Researcher: The target is a Bacterial toxin 28 domain-containing protein from Bradymonadales: MSSPRGSPGVLVHNQCFPLSDRYSADNYLDKLDRSHLEAVARESRGEVVARRPDGQPFDHIQEVADARQGIGNTIRDVNARLACPGTSVDERAALEVALSRASSIRDNVDNYLRNSGALNSVLEKTR

The starting binder is a nanobody: DVQLVESGGGLVQPGGSLRLSCAASESFFGFKSTAWYRQGPGEQRELVAVIFGILGTYYADSVKGRFTISRDNAKNMVYLLMSNLRPEDTAVYYCNRMSGEPWGQGTQVTVSS

Predicted structure:
Amino acid sequence: MSSPRGSPGVLVHNQCFPLSDRYSADNYLDKLDRSHLEAVARESRGEVVARRPDGQPFDHIQEVADARQGIGNTIRDVNARLACPGTSVDERAALEVALSRASSIRDNVDNYLRNSGALNSVLEKTR
Amino acid sequence: DVQLVESGGGLVQPGGSLRLSCAASESFFGFKSTAWYRQGPGEQRELVAVIFGILGTYYADSVKGRFTISRDNAKNMVYLLMSNLRPEDTAVYYCNRMSGEPWGQGTQVTVSS
Repeated sequence: MSSPRGSPGVLVHNQCFPLSDRYSADNYLDKLDRSHLEAVARESRGEVVARRPDGQPFDHIQEVADARQGIGNTIRDVNARLACPGTSVDERAALEVALSRASSIRDNVDNYLRNSGALNSVLEKTR
Repeated sequence: DVQLVESGGGLVQPGGSLRLSCAASESFFGFKSTAWYRQGPGEQRELVAVIFGILGTYYADSVKGRFTISRDNAKNMVYLLMSNLRPEDTAVYYCNRMSGEPWGQGTQVTVSS
């Protein structure tokens, strides 16, 4: 049993869970671009930026809040995998790149939202 | 029970190219991260490349500039395009979600003149 933690019965308890994605990665990027952040800033000041086909105001604040939460979930999952005892040196290097990129995305979004006065509006939409 | 199935290996001459495929037997969410590993004769399995969805890609130094990992979300497929192959790329190649066991059967790549 020299393979890393390889008994069939032990595999369930010794496996690190895969990085899973309950949200599409593409949806995160699409909802965190400059145009969405600008729409959020305008909505936080009370503007209606767009309307859905049924006439109701489109809620860019909720959309960005959901995407921001998705990035946070990704950061959590990467940190959990980094804490797994079976993570190799090369796997750690790959995960650190992913962590740095996800953290940078969230920091850039939060800086924009703070500077435009919209950060609290987005945070209030998070669970 | 989701399994990843590797395919596309074969015998190729040095300098040649080959594309490996990683298919999920079932997928409800698509891949957030998928990695290619390889194991040469008598060697430990080593990481080759990773695709992290929105977070980009990672390559081991030994394959940078020659290998490209990509994903087709519509087909639930991840690919490894291997170019300018060398004899030292000879190995069984595996795809995995960076979760360790279980491993698939892998696909053999042999680079020989």

How does it sit?

Modeller: Every structure and outcome here is a computed prediction, untested by experiment. Numbering runs sequentially along each chain, without an antibody scheme.

In CDR2, F52, L55 and Y58 lie along the target helix spanning A93 to A102, while I54 meets target D26 and L29. CDR1's K32 rests against target L19 to D21 and forms a salt bridge with D77. Framework Y37 and L47 contact target E91, as does CDR3's M98, which also reaches target L95.

Researcher: What does I54->Y + S99->G do?

Modeller: Predicted binding is improved, making this mutant the running best, the base for further substitutions. The tyrosine keeps isoleucine's contacts with target D26 and L29, while glycine in CDR3 gives up serine's contact with target P18. The pose also shifts, so neither substitution can take sole credit.

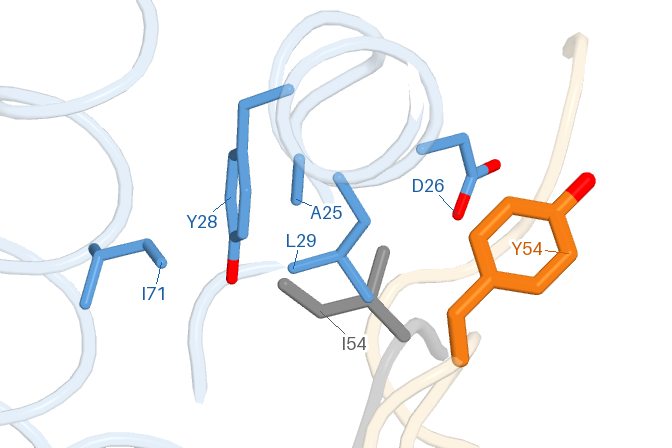
I54->Y near target D26, Y28 and L29, with the old side chain gray, the new one orange and target residues blue. Dashes in these pictures mark polar contacts in a single prediction; the text follows the consensus of the predictions, so the two can differ.

Researcher: And K32->L + F52->I?

Modeller: It ranks far worse, with no reliable pose. Lysine lay against target S20, and phenylalanine against target L19, A94 and A98. Isoleucine may fill that nonpolar patch poorly, or the lysine may be missed.

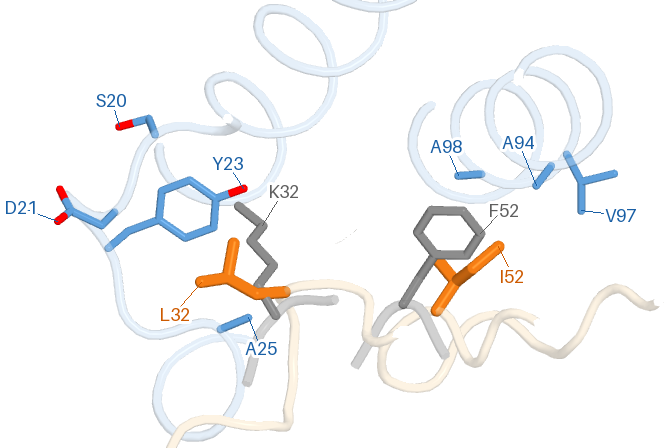
K32->L + F52->I with target S20, D21, A94 and A98.

Researcher: What about Y54->F + G100->S?

Modeller: Predicted binding is essentially unchanged, so neither is kept. Phenylalanine holds target L29 but loses D26, while serine in CDR3 settles against target P18. The tyrosine hydroxyl seems dispensable in this pose, unless the two effects cancel.

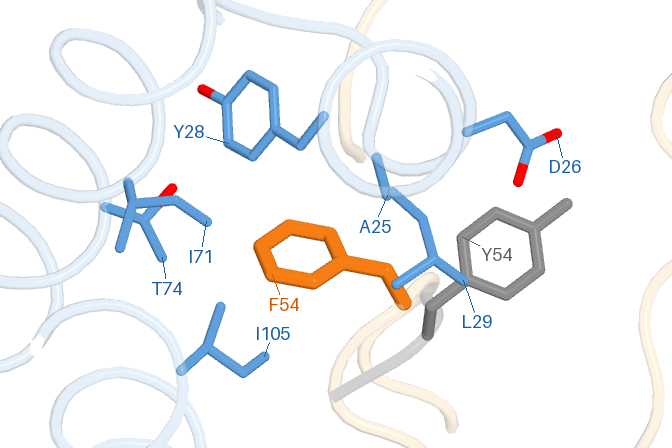
Y54->F among target D26, Y28, L29 and T74.

Researcher: How does G30->R + Y58->S fare?

Modeller: It is predicted to bind much worse, and its placement is uncertain. Glycine in CDR1 only grazed target D26, whereas tyrosine covered target A93 and A94. Serine probably leaves that surface bare, though the bulky arginine could also interfere.

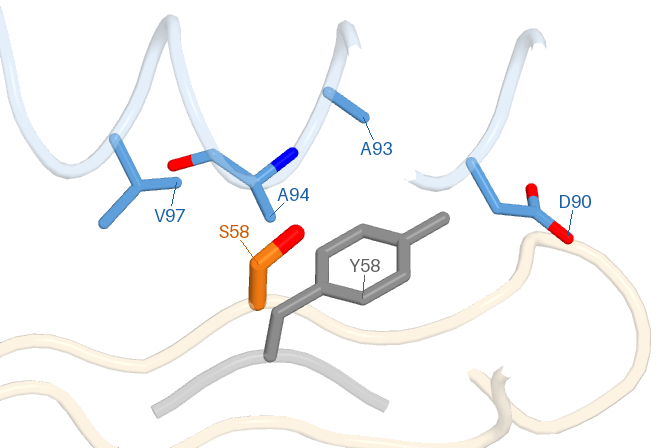
Y58->S beside target A93, A94 and V97.

Researcher: K32->L + L55->E?

Modeller: Predicted binding is sharply reduced, and no dependable pose emerges. The original lysine touched target S20, and the original leucine target R101 and A102. Glutamate could in principle pair with that arginine, but may be a poor replacement for nonpolar packing. Its effect cannot be separated from losing the lysine.

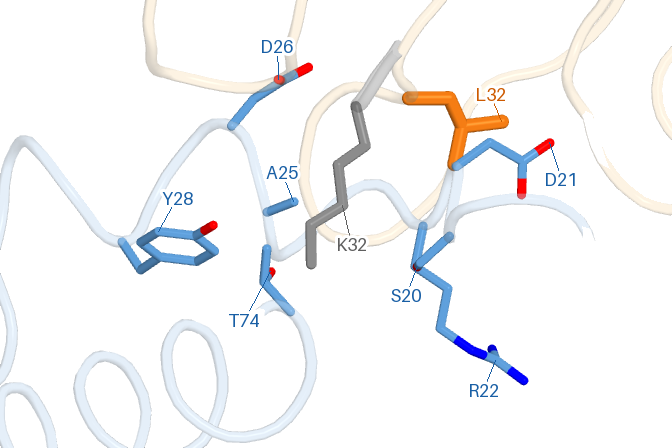
K32->L laid onto the earlier design's pose, near target S20, D21 and D26.

Researcher: What happens with K32->Y + M98->K?

Modeller: This mutant is far inferior by the score, with no trustworthy placement. Besides replacing the lysine at target S20, it removes methionine from target E91 and L95. A charge beside that leucine could be costly despite the nearby glutamate.

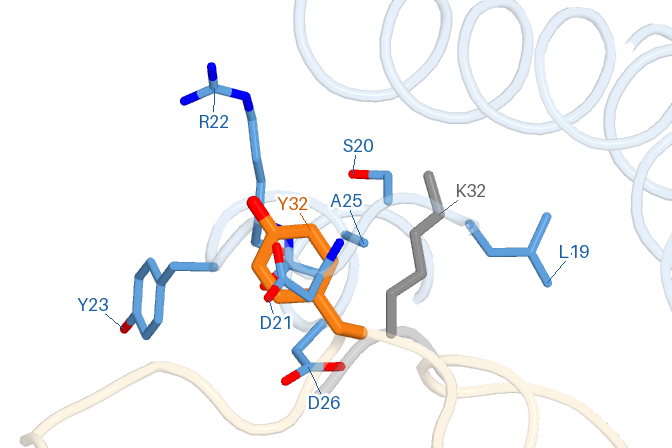
K32->Y laid onto the earlier design's pose, near target L19, S20 and D21.

Researcher: And Y58->H alone?

Modeller: It ranks worse. Histidine still contacts target A93 and A94, so the partners alone do not explain it. A smaller, more polar ring plausibly covers their methyl groups less well.

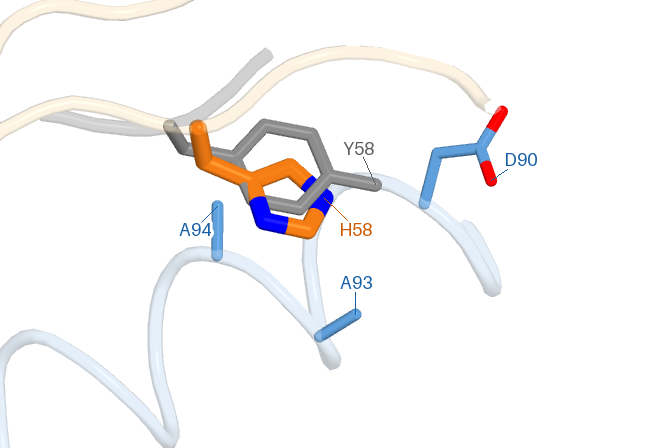
Y58->H with target D90, A93 and A94.

Researcher: What about G53->F + Y58->H?

Modeller: The pair is predicted to diminish binding greatly, leaving the pose unresolved. Glycine in CDR2 only brushed target D26. Since histidine alone costs less, phenylalanine probably adds harm, perhaps by crowding the loop or restricting its backbone.

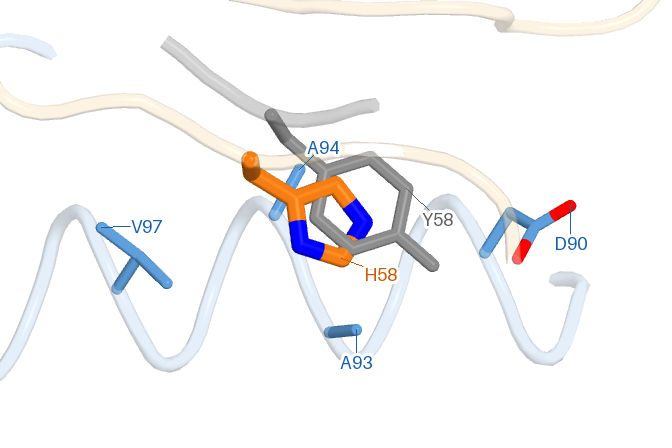
Y58->H beside target A93, A94 and V97.

Researcher: K32->D + Y58->V?

Modeller: It ranks much worse and cannot be placed reliably. Aspartate reverses the charge beside target S20, near acidic D21, while valine removes the ring from target A93 and A94. Either could be responsible.

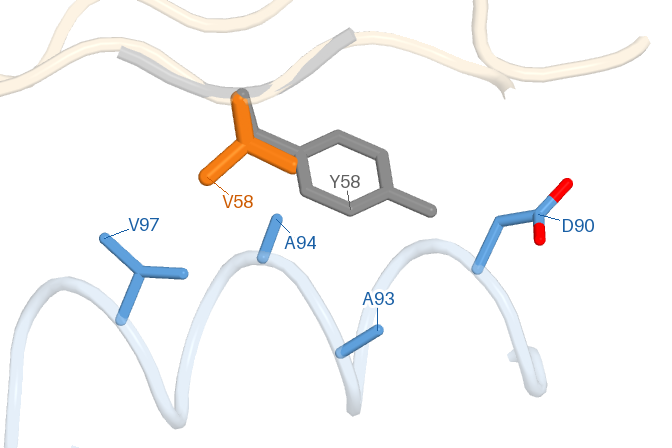
Y58->V laid onto the earlier design's pose, near target A93, A94 and V97.

Researcher: How about S33->P + R97->K?

Modeller: This is predicted to boost binding, and both join the running best. In CDR1, proline rests against target L19, which serine scarcely reached. In CDR3, lysine preserves arginine's salt bridge to target D21. Binder L55 gains contact with target A98 and a backbone hydrogen bond to R101, although binder E46 approaches the like-charged target D90. Proline may help by stiffening its loop, but its share is not isolated.

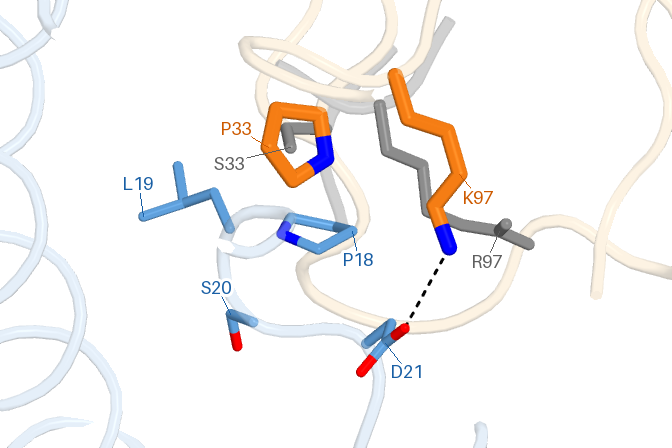
S33->P + R97->K with target P18, L19, S20 and D21.

Researcher: What does V50->L do?

Modeller: Predicted binding is greatly reduced. Both side chains at this CDR2 position hardly reach target A94, so the contacts offer no explanation. Leucine might disturb neighbouring binder residues.

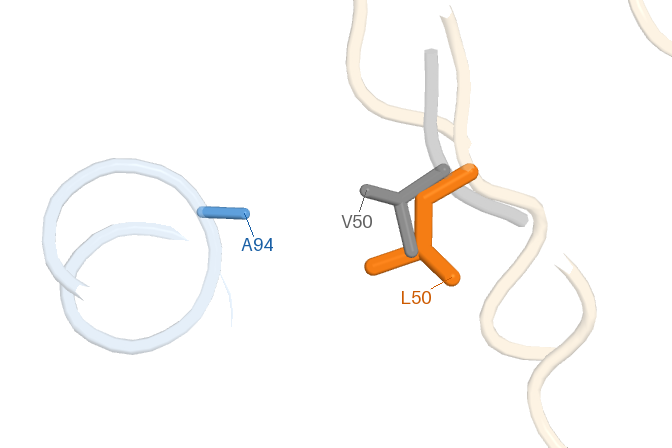
V50->L near target A94.

Researcher: And Y54->N + L55->F?

Modeller: It is inferior by the score. Tyrosine lay against target Y28 and L29 and hydrogen-bonded to T74, whereas asparagine meets D26 and L29. Phenylalanine reaches further than leucine, adding target A25, T74 and I105, but binder T57 loses its backbone hydrogen bond to target R101. The wider contact apparently fails to repay the losses.

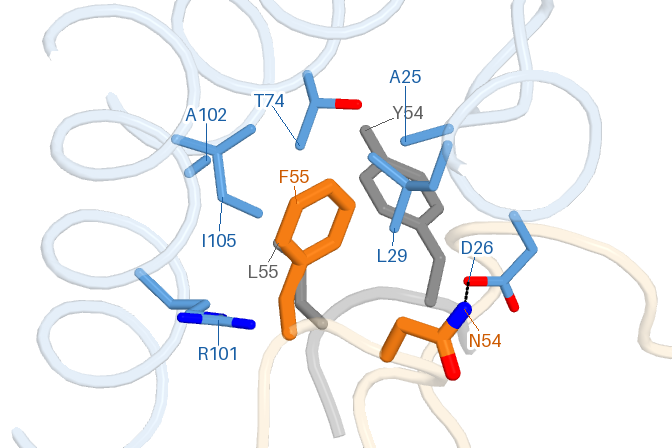
Y54->N + L55->F among target D26, L29, T74, R101 and I105.

Researcher: G30->Y + T57->L?

Modeller: It ranks about the same, so the running best stays. Tyrosine only skims target N27, much as glycine skimmed S24 and A25. Binder positions 55 and 57 lose their backbone hydrogen bonds to target R101, while CDR1 gains contacts with target S20 and A25, possibly compensating.

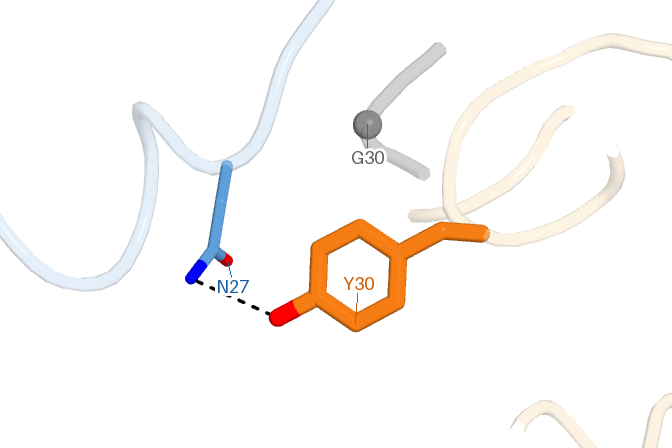
G30->Y near target N27, with the old binder laid onto the new pose.

Researcher: What about T57->G + Y58->S?

Modeller: The mutant is predicted to bind far worse, without a credible pose. Threonine's backbone bonded to target R101, and tyrosine covered target A93, A94 and V97. Shrinking both probably loosens CDR2 while removing nonpolar contact.

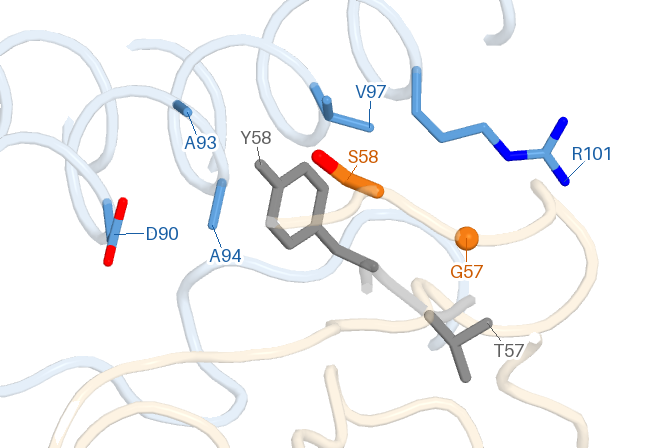
T57->G + Y58->S with target A93, A94, V97 and R101.

Researcher: How does Y54->L + E101->Q compare?

Modeller: Predicted binding is reduced. Leucine contacts target D26 and L29, with a backbone hydrogen bond to D26, but lacks tyrosine's hold on Y28 and T74. In CDR3, glutamine loses glutamate's contact with target Q15. This fits a preference for a ring at binder position 54 without proving it.

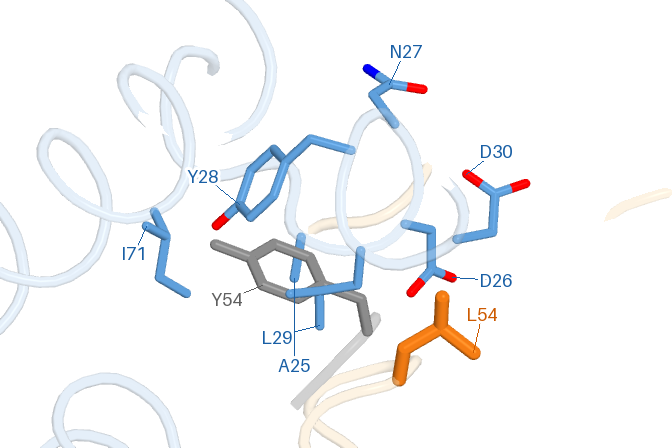
Y54->L near target D26, Y28 and L29.

Researcher: And F31->E?

Modeller: It ranks far better and becomes the running best. Phenylalanine in CDR1 hardly met target S20, whereas glutamate lies against target A25 and D26. Binder P33 gains packing with target S20, and binder Y54 with target T74. No new salt bridge appears, and target D26 is itself acidic, so better seating of the loop is a likelier reason than charge attraction.

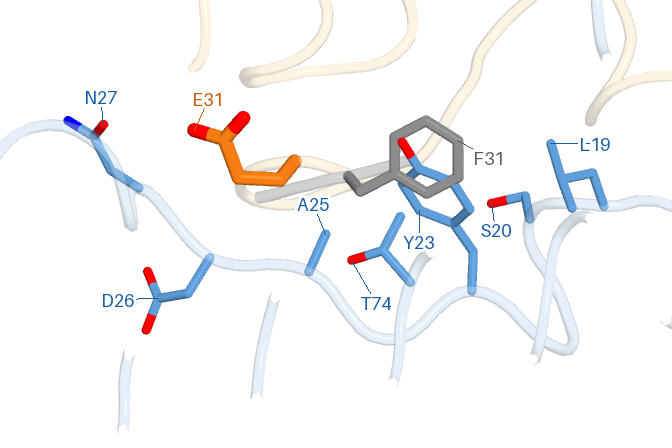
F31->E among target S20, A25, D26 and T74.

Researcher: What does M98->L do?

Modeller: It is predicted to bind worse. Leucine keeps the backbone hydrogen bond with target L19 and the contact with L95, but loses methionine's packing against L19 and E91. Binder Y37 and F52 also lose packing against target E91 and L19, respectively. The longer, unbranched methionine seems to span this site better.

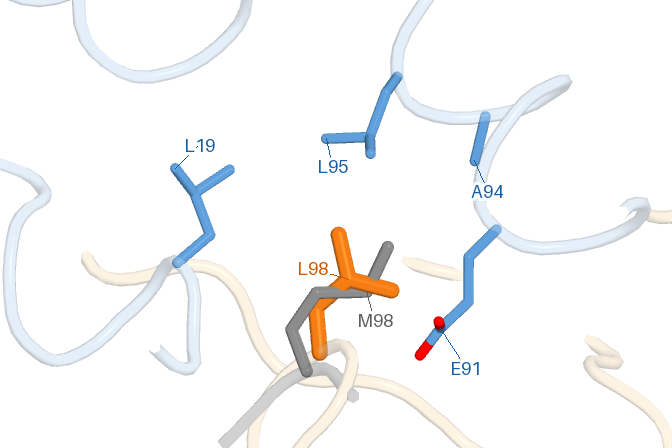
M98->L with target L19, E91 and L95.

Researcher: L55->M + K97->H?

Modeller: Predicted binding is strongly reduced. Methionine adds target Y23 and T74 but lets go of R101. Histidine loses lysine's salt bridge to target D21 and its backbone hydrogen bonds with L19 and S20. A short, mostly neutral ring may be unable to anchor that segment, though either substitution could contribute.

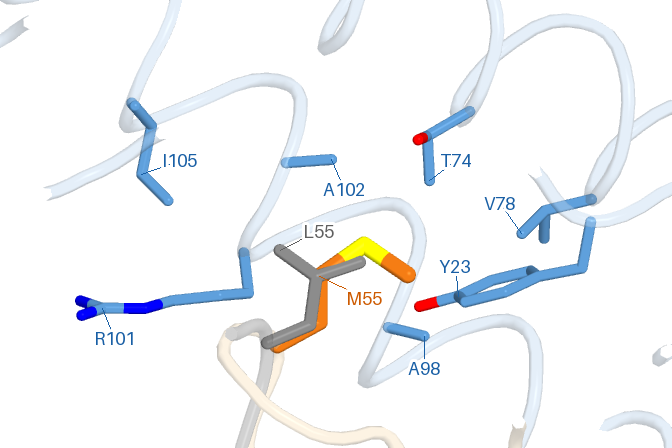
L55->M among target Y23, T74, A98, R101 and A102.

Researcher: And K32->P?

Modeller: It ranks far worse. Lysine's hydrogen bond to the backbone of target S20 disappears, and proline only grazes S20 and D21. Binder E31 also loses target A25 and D26, and binder P33 loses target S20. Proline cannot donate a hydrogen bond and may bend CDR1 away.

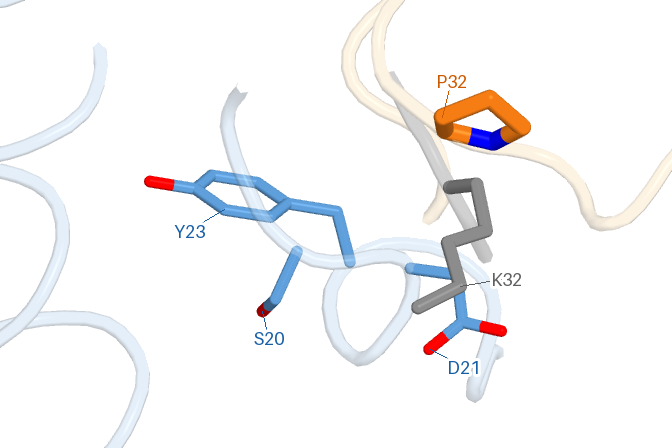
K32->P beside target S20, D21 and Y23.

Researcher: Which design is best overall?

Modeller: The one carrying F31->E + S33->P + I54->Y + R97->K + S99->G, which ranks far better than the start and has a confidently predicted interface: DVQLVESGGGLVQPGGSLRLSCAASESFFGEKPTAWYRQGPGEQRELVAVIFGYLGTYYADSVKGRFTISRDNAKNMVYLLMSNLRPEDTAVYYCNKMGGEPWGQGTQVTVSS

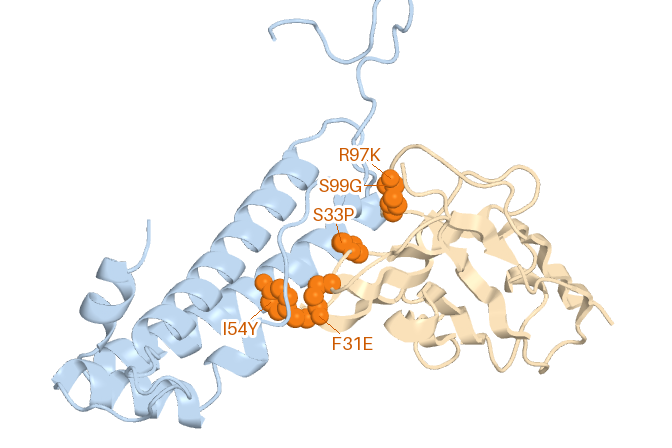
The whole final complex, with the target pale blue, the binder pale orange and side chains that differ from the start as orange spheres.

Researcher: What does this target want from a binder?

Modeller: The predictions favor nonpolar cover for the target helix from A93 to A102, supplied by binder F52, L55 and Y58, with flexible M98 spanning target L19, E91 and L95. They appear to favor an aromatic residue at binder position 54, beside target L29 and T74. Along target L19 to D26, they favor E31, a hydrogen-bonding K32, P33, and a long positive side chain at binder position 97 to pair with target D21.

The evidence is cleanest for binder E31, K32, V50, Y58 and M98, where single substitutions isolate the effect, while the other preferences rest on paired changes. The predictions argue against proline at binder position 32, leucine at 50 or 98, and a smaller side chain at 58, even where the exchange looks conservative.